Biochemist: The target is a phage repressor from Enterobacterales: MKEMSERIKQRRLELKMTQQALAKKAGVNRVTVTGWEKGDYQPNGANLQALASALETSPIWLVDGKEDPISNVSFLKFNRSSGEYPLISWVSAGNWSEAVEPYHRKSIDTWYETTVHCSEESFWLEVKGDSMTSPSGLSIPEGMIILVDPAVEVVSGKLVVAKLESENEVTFKQYIVDAGNHYLKPLNPQYRLIPINGNCKIVGVVVDAKIAHLP

The starting minibinder is: SPADERARARFIERLRRVRERAERGEITPDTAHIRVIVLFLRFRHRARGEPGLADRLLPIIQELIRAFAAARNEREQREVVLRAADRLLAVASQ

Predicted starting complex, target first:
């Protein structure tokens, strides 16, 4: 475990600050920051709080090096809703021409919030059918909405929305890599795996799911 | 209004980032064109006092969708996305 002096220096460098800039932000002189980073003495009370704030972290992290969900000043900003995202039809996700029409009845008018950190390019889809309905474990039944983030890297195990080019259809499945082979796996065991062999484009990773309207 | 200015600035910032990553091959053209379209939809939703700008951007988005569907391979798809992004940035930055 690193010492506090090392954590102070490392964090300052991560934020690309000089010792003088950190001193100004923390309300101390530069010599004080130099002494902290050398380990000559430690920040106390108010100086510890000001230093943690200036380094965009928590006093607990500086003292102990433990990452804590509430130990970072910017943690609350990270956990806040990143705003609302549009509900898109499955037809529009396969053919975006309809989604952009400004004066048709199909213009987007339904937006939902999420507390999950996601890109601004994220959008909601409503689950159709039962291929992702499972009798055990993870189940995302028809009628739930899923938040699709096209900016998230696709790795094995992620839930994805993919376009099957031969069908010009968009589908919701689990992405699986097994022994070098790539598959779209339904969570419902009554459906077959879909091999990925270049006839499938990933639209995005599902990062949130919820029931839009409780009865 | 200040909200409209913030929405425009955010659209430009995010669109520039998508364009750069698509150019570097860090994201596929499929993903990039979807991200461009959704950024436009988000801008139009937020910038209610700027319907004129959204109206000027819309034909570029429609051409992106049409040209992307007509592109024969990934290289052509990337070119379509980059051209659309450049045109969108030029119009939005006026």
């Amino acid at each position: 475990m690193k010492e506090m002096s090392e954590r102070i220096k490392q964090r300052r460098l991560e934020l690309k600050m000089t010792q003088q800039a950190l001193a100004k932000k923390a309300g101390v002189n530069r010599v004080t920051v130099t002494g902290w980073e050398k380990g000559d003495y430690q920040p106390n009370g108010a100086n510890l709080q000001a230093l943690a704030s200036a380094l965009e972290t928590s006093p607990i992290w500086l003292v102990d090096g433990k990452e804590d969900p509430i130990s970072n000043v910017s943690f609350l900003k990270f956990n806040r809703s990143s705003g609302e995202y549009p509900l898109i039809s499955w037809v529009s996700a396969g053919n975006w021409s309809e989604a952009v029409e400004p004066y048709h009845r199909k213009s987007i008018d339904t937006w939902y919030e999420t507390t999950v950190h996601c890109s601004e390019e994220s959008f909601w889809l409503e689950v159709k059918g039962d291929s992702m309905t499972s009798p055990s474990g993870l189940s995302i039944p028809e009628g739930m909405i899923i938040l699709v983030d096209p900016a998230v890297e696709v790795v094995s195990g992620k839930l994805v929305v993919a376009k099957l080019e031969s069908e010009n259809e968009v589908t919701f499945k689990q992405y699986i890599v097994d022994a070098g082979n790539h598959y779209l796996k339904p969570l419902n065991p009554q459906y077959r795996l879909i091999p990925i062999n270049g006839n499938c484009k990933i639209v995005g990773v599902v990062v949130d799911a919820k029931i839009a309207h409780l009865p | 209004s200040p909200a409209d200015e913030r929405a425009r600035a955010r659209f430009i910032e995010r669109l520039r980032r998508v364009r750069e990553r698509a150019e570097r091959g860090e994201i596929t053209p499929d993903t990039a064109h979807i991200r461009v379209i959704v950024l436009f939809l988000r801008f139009r939703h937020r910038a209610r006092g700027e319907p004129g700008l959204a109206d000027r951007l819309l034909p570029i988005i429609q051409e992106l969708i049409r040209a992307f569907a007509a592109a024969r391979n990934e290289r052509e798809q990337r070119e379509v996305v980059l051209r659309a992004a450049d045109r969108l940035l030029a119009v939005a930055s006026q």

Every structure and binding outcome here is computed, and nothing is measured. What does T31→N + I34→M do to the binder?

Structural biologist: It is predicted to bind far more tightly and becomes the running best. Both positions are on helix 2. T31 rests against target P150, whereas the asparagine hydrogen-bonds to that residue's backbone. The longer, flexible methionine keeps isoleucine's contacts with target W96 and V203 and also reaches F123 and P150. Salt bridges rearrange too: binder R14 switches from target E120 to E121, binder R42 pairs with E120, and binder D30 loses its pairing with target K201. Either substitution, or both, could account for the gain.

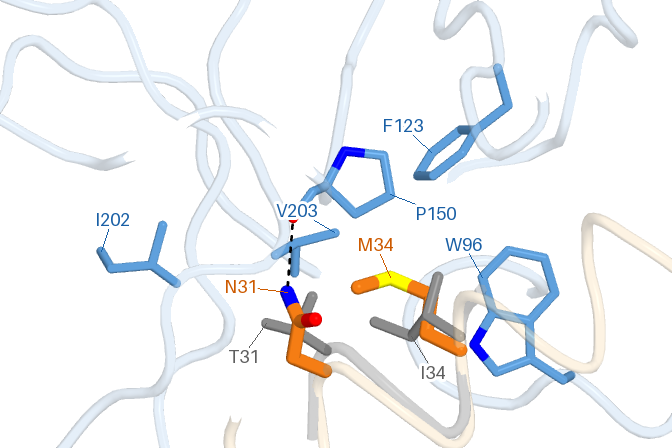
T31→N + I34→M with target W96, F123, P150 and V203, showing old side chains in gray, new ones in orange and target residues in blue. Dashes in these pictures mark polar contacts in a single prediction; the text goes by what most predictions agree on, which may be fewer bonds.

Biochemist: What about V38→L, along the same helix?

Structural biologist: That candidate comes out ahead in the prediction and is carried forward. Leucine meets the same target residues as valine: W96, E121 and F123. Its extra carbon may fill the space beside the aromatic rings more snugly.

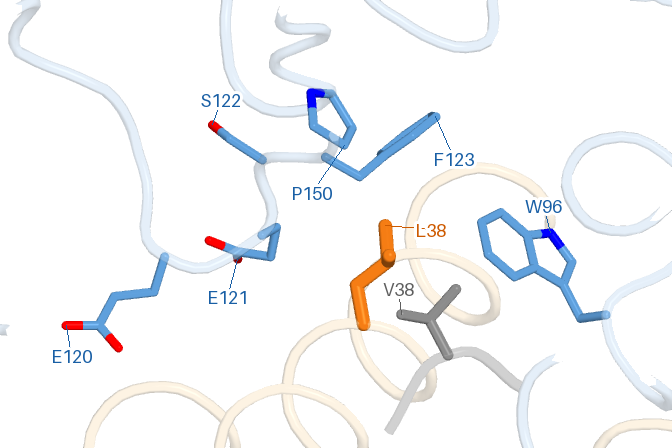
V38→L with target W96, E121 and F123.

Biochemist: And A90→E?

Structural biologist: Predicted binding is about the same, so alanine stays. On helix 4, neither side chain makes lasting contact with the target.

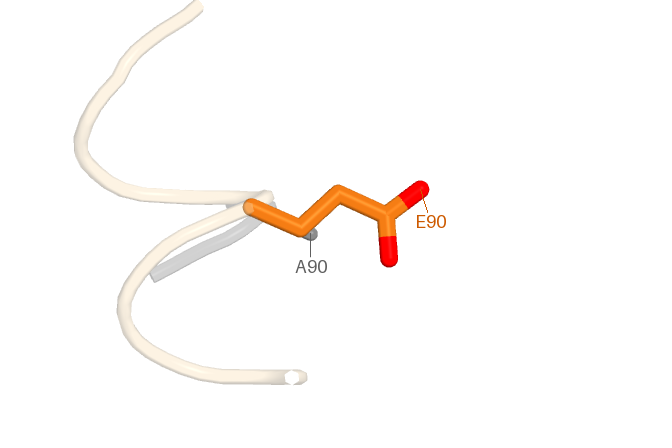
A90→E, with no target residue near enough to draw.

Biochemist: How does Q62→K fare?

Structural biologist: It comes out level in the prediction and is not kept. This helix 3 glutamine only grazes target V100 and E101, while lysine forms a salt bridge with E101. Charge pairs often gain little when water competes for both partners, which may apply here.

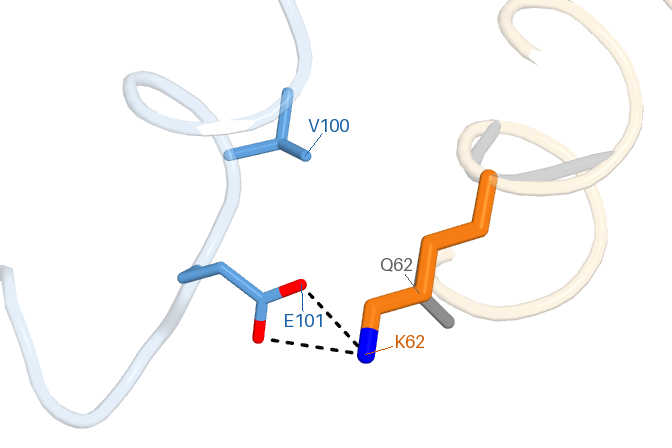
Q62→K with target V100 and E101.

Biochemist: What happens with R17→E + Q62→K?

Structural biologist: The prediction hardly moves, and neither is retained. The lysine again pairs with target E101, and the charge reversal on helix 1 falls where neither residue steadily engages the target.

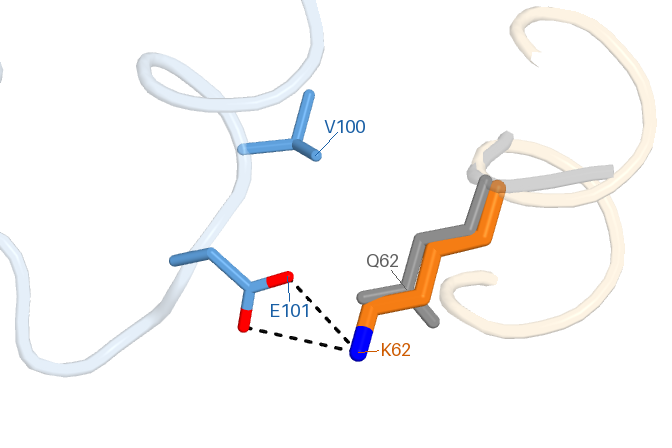
Q62→K from the paired substitutions, with target V100 and E101.

Biochemist: And L38→Y?

Structural biologist: It is predicted to weaken binding greatly, so leucine remains. Leucine fits against target W96, E121 and F123, but with tyrosine the binder cannot be placed reliably, leaving no contacts to interpret. I infer that this site has room for a little more than valine, but not for a rigid ring bearing a hydroxyl.

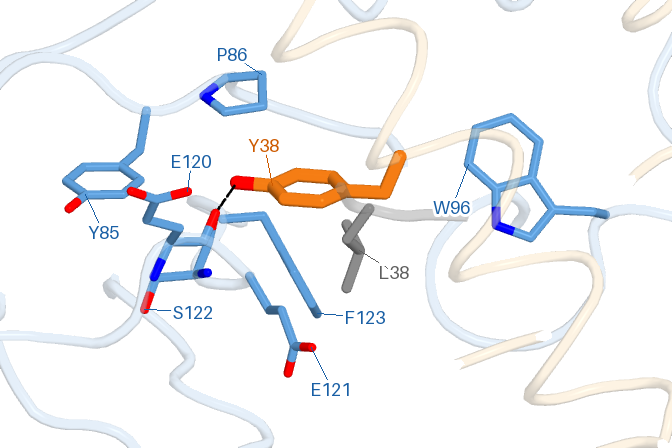
L38→Y with target Y85, W96, E121 and F123.

Biochemist: What does H45→Y do?

Structural biologist: It leaves predicted binding much as it is, and histidine stays. On helix 2, histidine hydrogen-bonds to target E84 and W111 and lies against W111. Tyrosine lies against both but hydrogen-bonds only to E84, plausibly an even trade between polar rings.

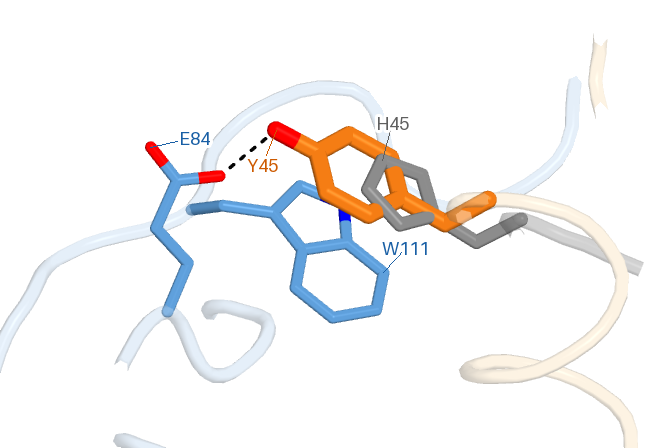
H45→Y with target E84 and W111.

Biochemist: How about I61→V?

Structural biologist: This candidate ties with the running best in the prediction and is set aside. Isoleucine on helix 3 sits against target V100, which the shorter valine scarcely reaches. That contact seems to contribute little.

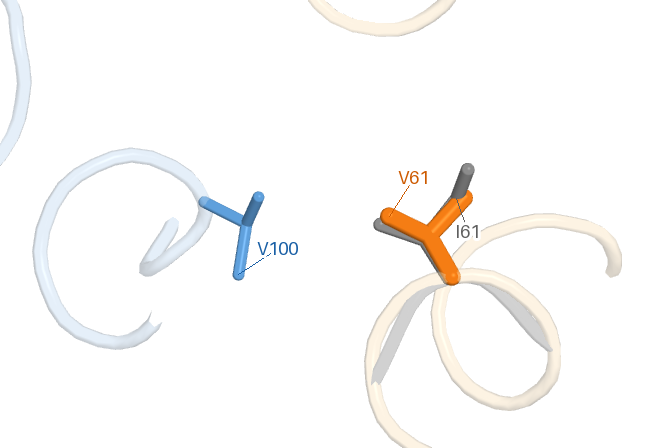
I61→V with target V100.

Biochemist: And Q62→F?

Structural biologist: It is predicted to bind about as tightly, so glutamine stays. In place of light contact with target V100 and E101, phenylalanine settles against the aromatic Y103, and the binder shifts. Binder I37, R44 and I65 also reach Y103, but binder L41 leaves target A99 and V100, and binder L58 leaves target P102. The gains and losses may cancel.

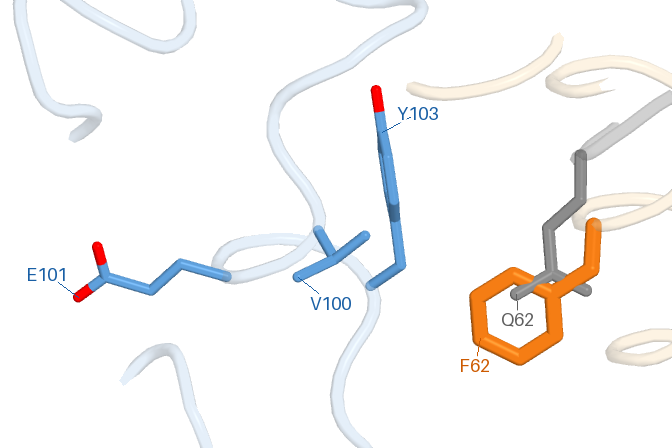
Q62→F with target V100, E101 and Y103.

Biochemist: What comes of R46→E?

Structural biologist: No real change in binding is predicted, and it is not adopted. This helix 2 arginine only brushes target S81 and S82, and glutamate brushes S81. Binder R42 adds contact with target W111 and a hydrogen bond to the E120 backbone, without evident benefit.

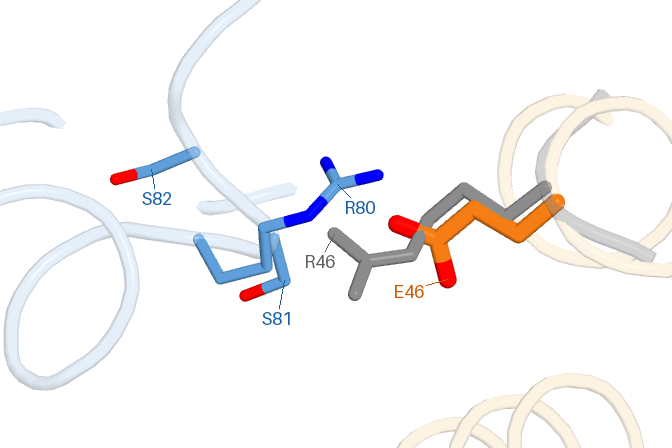
R46→E with target R80, S81 and S82.

Biochemist: And I65→A?

Structural biologist: It is predicted to improve binding and joins the running best. Isoleucine on helix 3 touches target W96, S97 and V100, while alanine keeps only S97. Binder Q62 now lies against V100 and hydrogen-bonds to its backbone, although binder L41 loses target A99 and V100, and binder L58 loses target P102. Removing bulk may let helix 3 seat more comfortably.

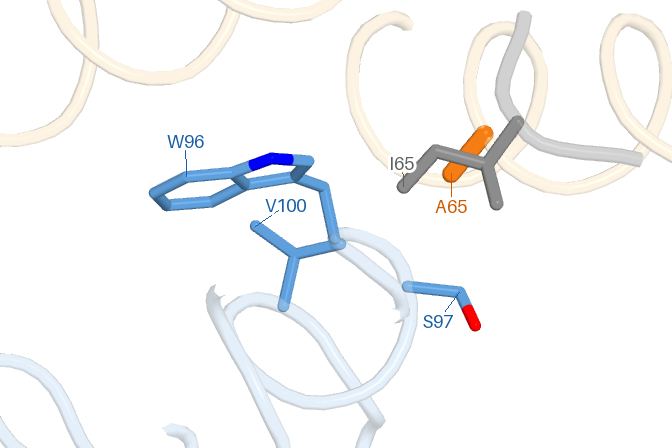
I65→A with target W96, S97 and V100.

Biochemist: How does R35→K compare?

Structural biologist: It comes out far behind in the prediction, so arginine stays. From helix 2, arginine forms a salt bridge with target E121 and lies along P150 and A151. Lysine touches only E121, without the bridge. The binder moves, and its N31 loses the hydrogen bond to target P150, while its D30 and M34 leave target K201 and V203, respectively. Positive charge alone apparently cannot replace arginine's reach and broad guanidinium group.

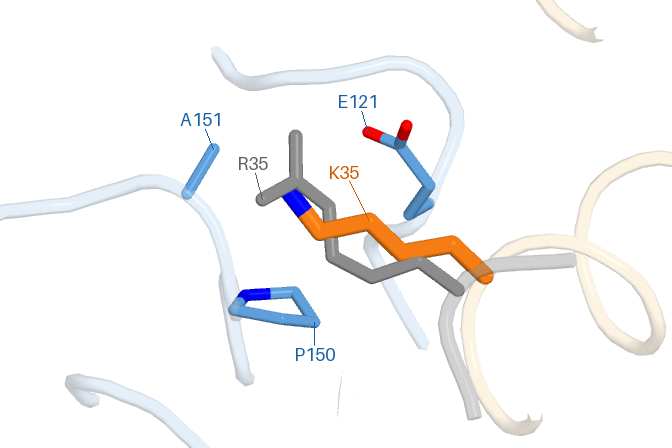
R35→K with target E121, P150 and A151.

Biochemist: What about R14→M + R35→H?

Structural biologist: That candidate is predicted to bind more weakly and is dropped. Both arginines give up salt bridges to target E121. Methionine on helix 1 keeps contact with target E120 and adds F78 and N79. Histidine hydrogen-bonds to target E121 and touches P150, but misses A151. Binder N31 again loses its hydrogen bond. Lost charge pairing is a plausible cause, though the substitutions' effects cannot be separated.

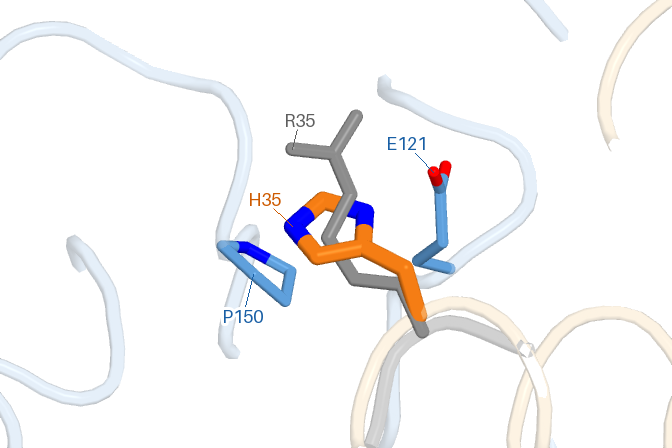
R35→H with target E121 and P150.

Biochemist: And P2→E?

Structural biologist: Binding is expected to be essentially unchanged, and proline remains. At the start of helix 1, neither residue has a persistent partner on the target.

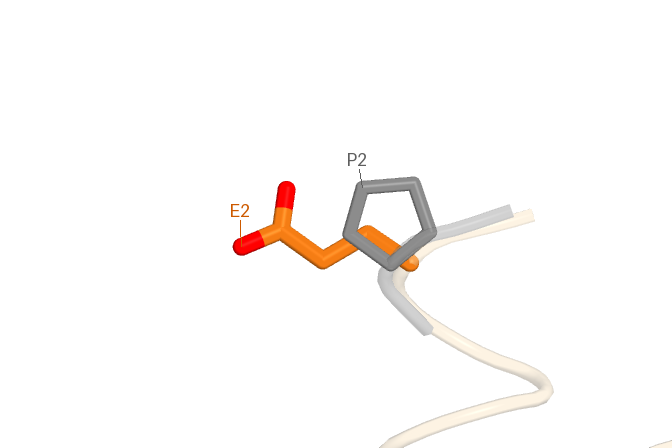
P2→E, with no target residue close enough to show.

Biochemist: What does R35→I do?

Structural biologist: It is predicted to impair binding severely and is rejected. Isoleucine still touches target E121 and P150, but it misses A151 and cannot form a salt bridge. The binder repositions, its L39 leaves E121, and its N31 no longer bonds to P150. Every candidate replacing R35 loses that bond, suggesting that arginine holds this part of helix 2 in place.

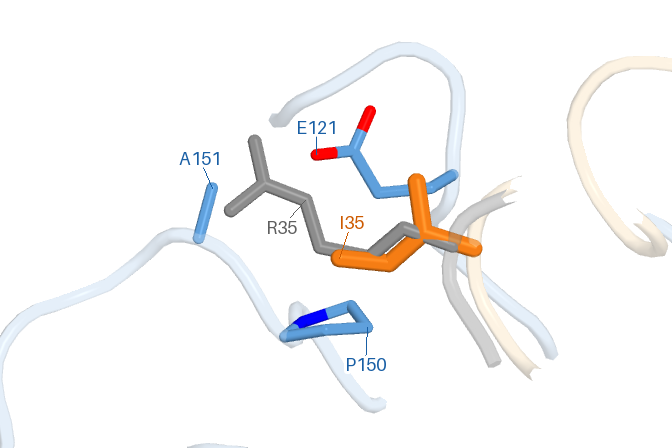
R35→I with target E121, P150 and A151.

Biochemist: And M34→W?

Structural biologist: The prediction puts it behind, so methionine stays. Methionine lies against target W96, P150 and V203, while tryptophan trades P150 for I202. Binder D30 also ends up near target E165, another negative charge. The bulky ring may fit this hydrophobic patch less well than a flexible chain.

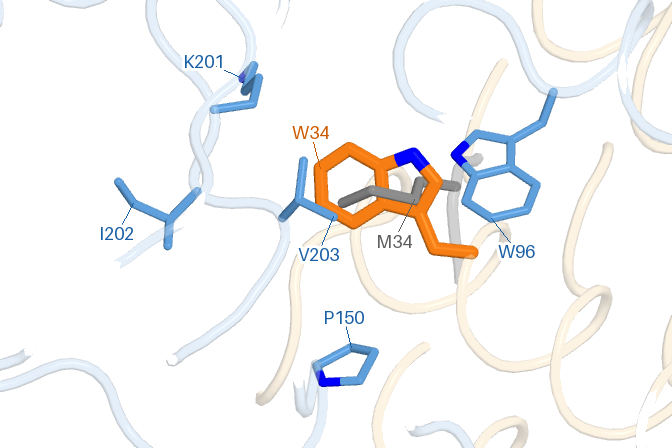
M34→W with target W96, P150, I202 and V203.

Biochemist: Which design is best overall?

Structural biologist: The one carrying T31→N + I34→M + V38→L + I65→A, which has a confidently modelled interface and is predicted to bind far more tightly than the start: SPADERARARFIERLRRVRERAERGEITPDNAHMRVILLFLRFRHRARGEPGLADRLLPIIQELARAFAAARNEREQREVVLRAADRLLAVASQ

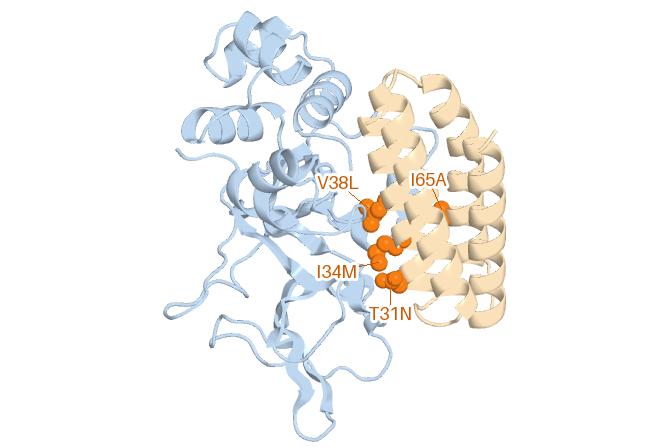
The whole final complex, with the target pale blue, the binder pale orange and the substituted side chains as orange spheres.

Biochemist: So what does this target want from a binder?

Structural biologist: The predictions favor an interface carried by binder helix 2. They favor arginine at 35, paired with target E121, and medium-sized hydrophobic side chains around target W96: leucine at 38 and methionine at 34. Asparagine at 31 bonds to the target's P150 backbone, though its benefit appears only jointly with that methionine. Binder R10, R14, R42 and R46 also pair with the acidic target residues E120 or E121, but none is individually shown to be necessary. On helix 3, small alanine is preferred to isoleucine at 65.

The things to avoid are large aromatic rings at binder positions 34 and 38, and replacing R35, even with lysine. The substitutions tried at 45, 46, 61 and 62, and away from the interface, make little predicted difference.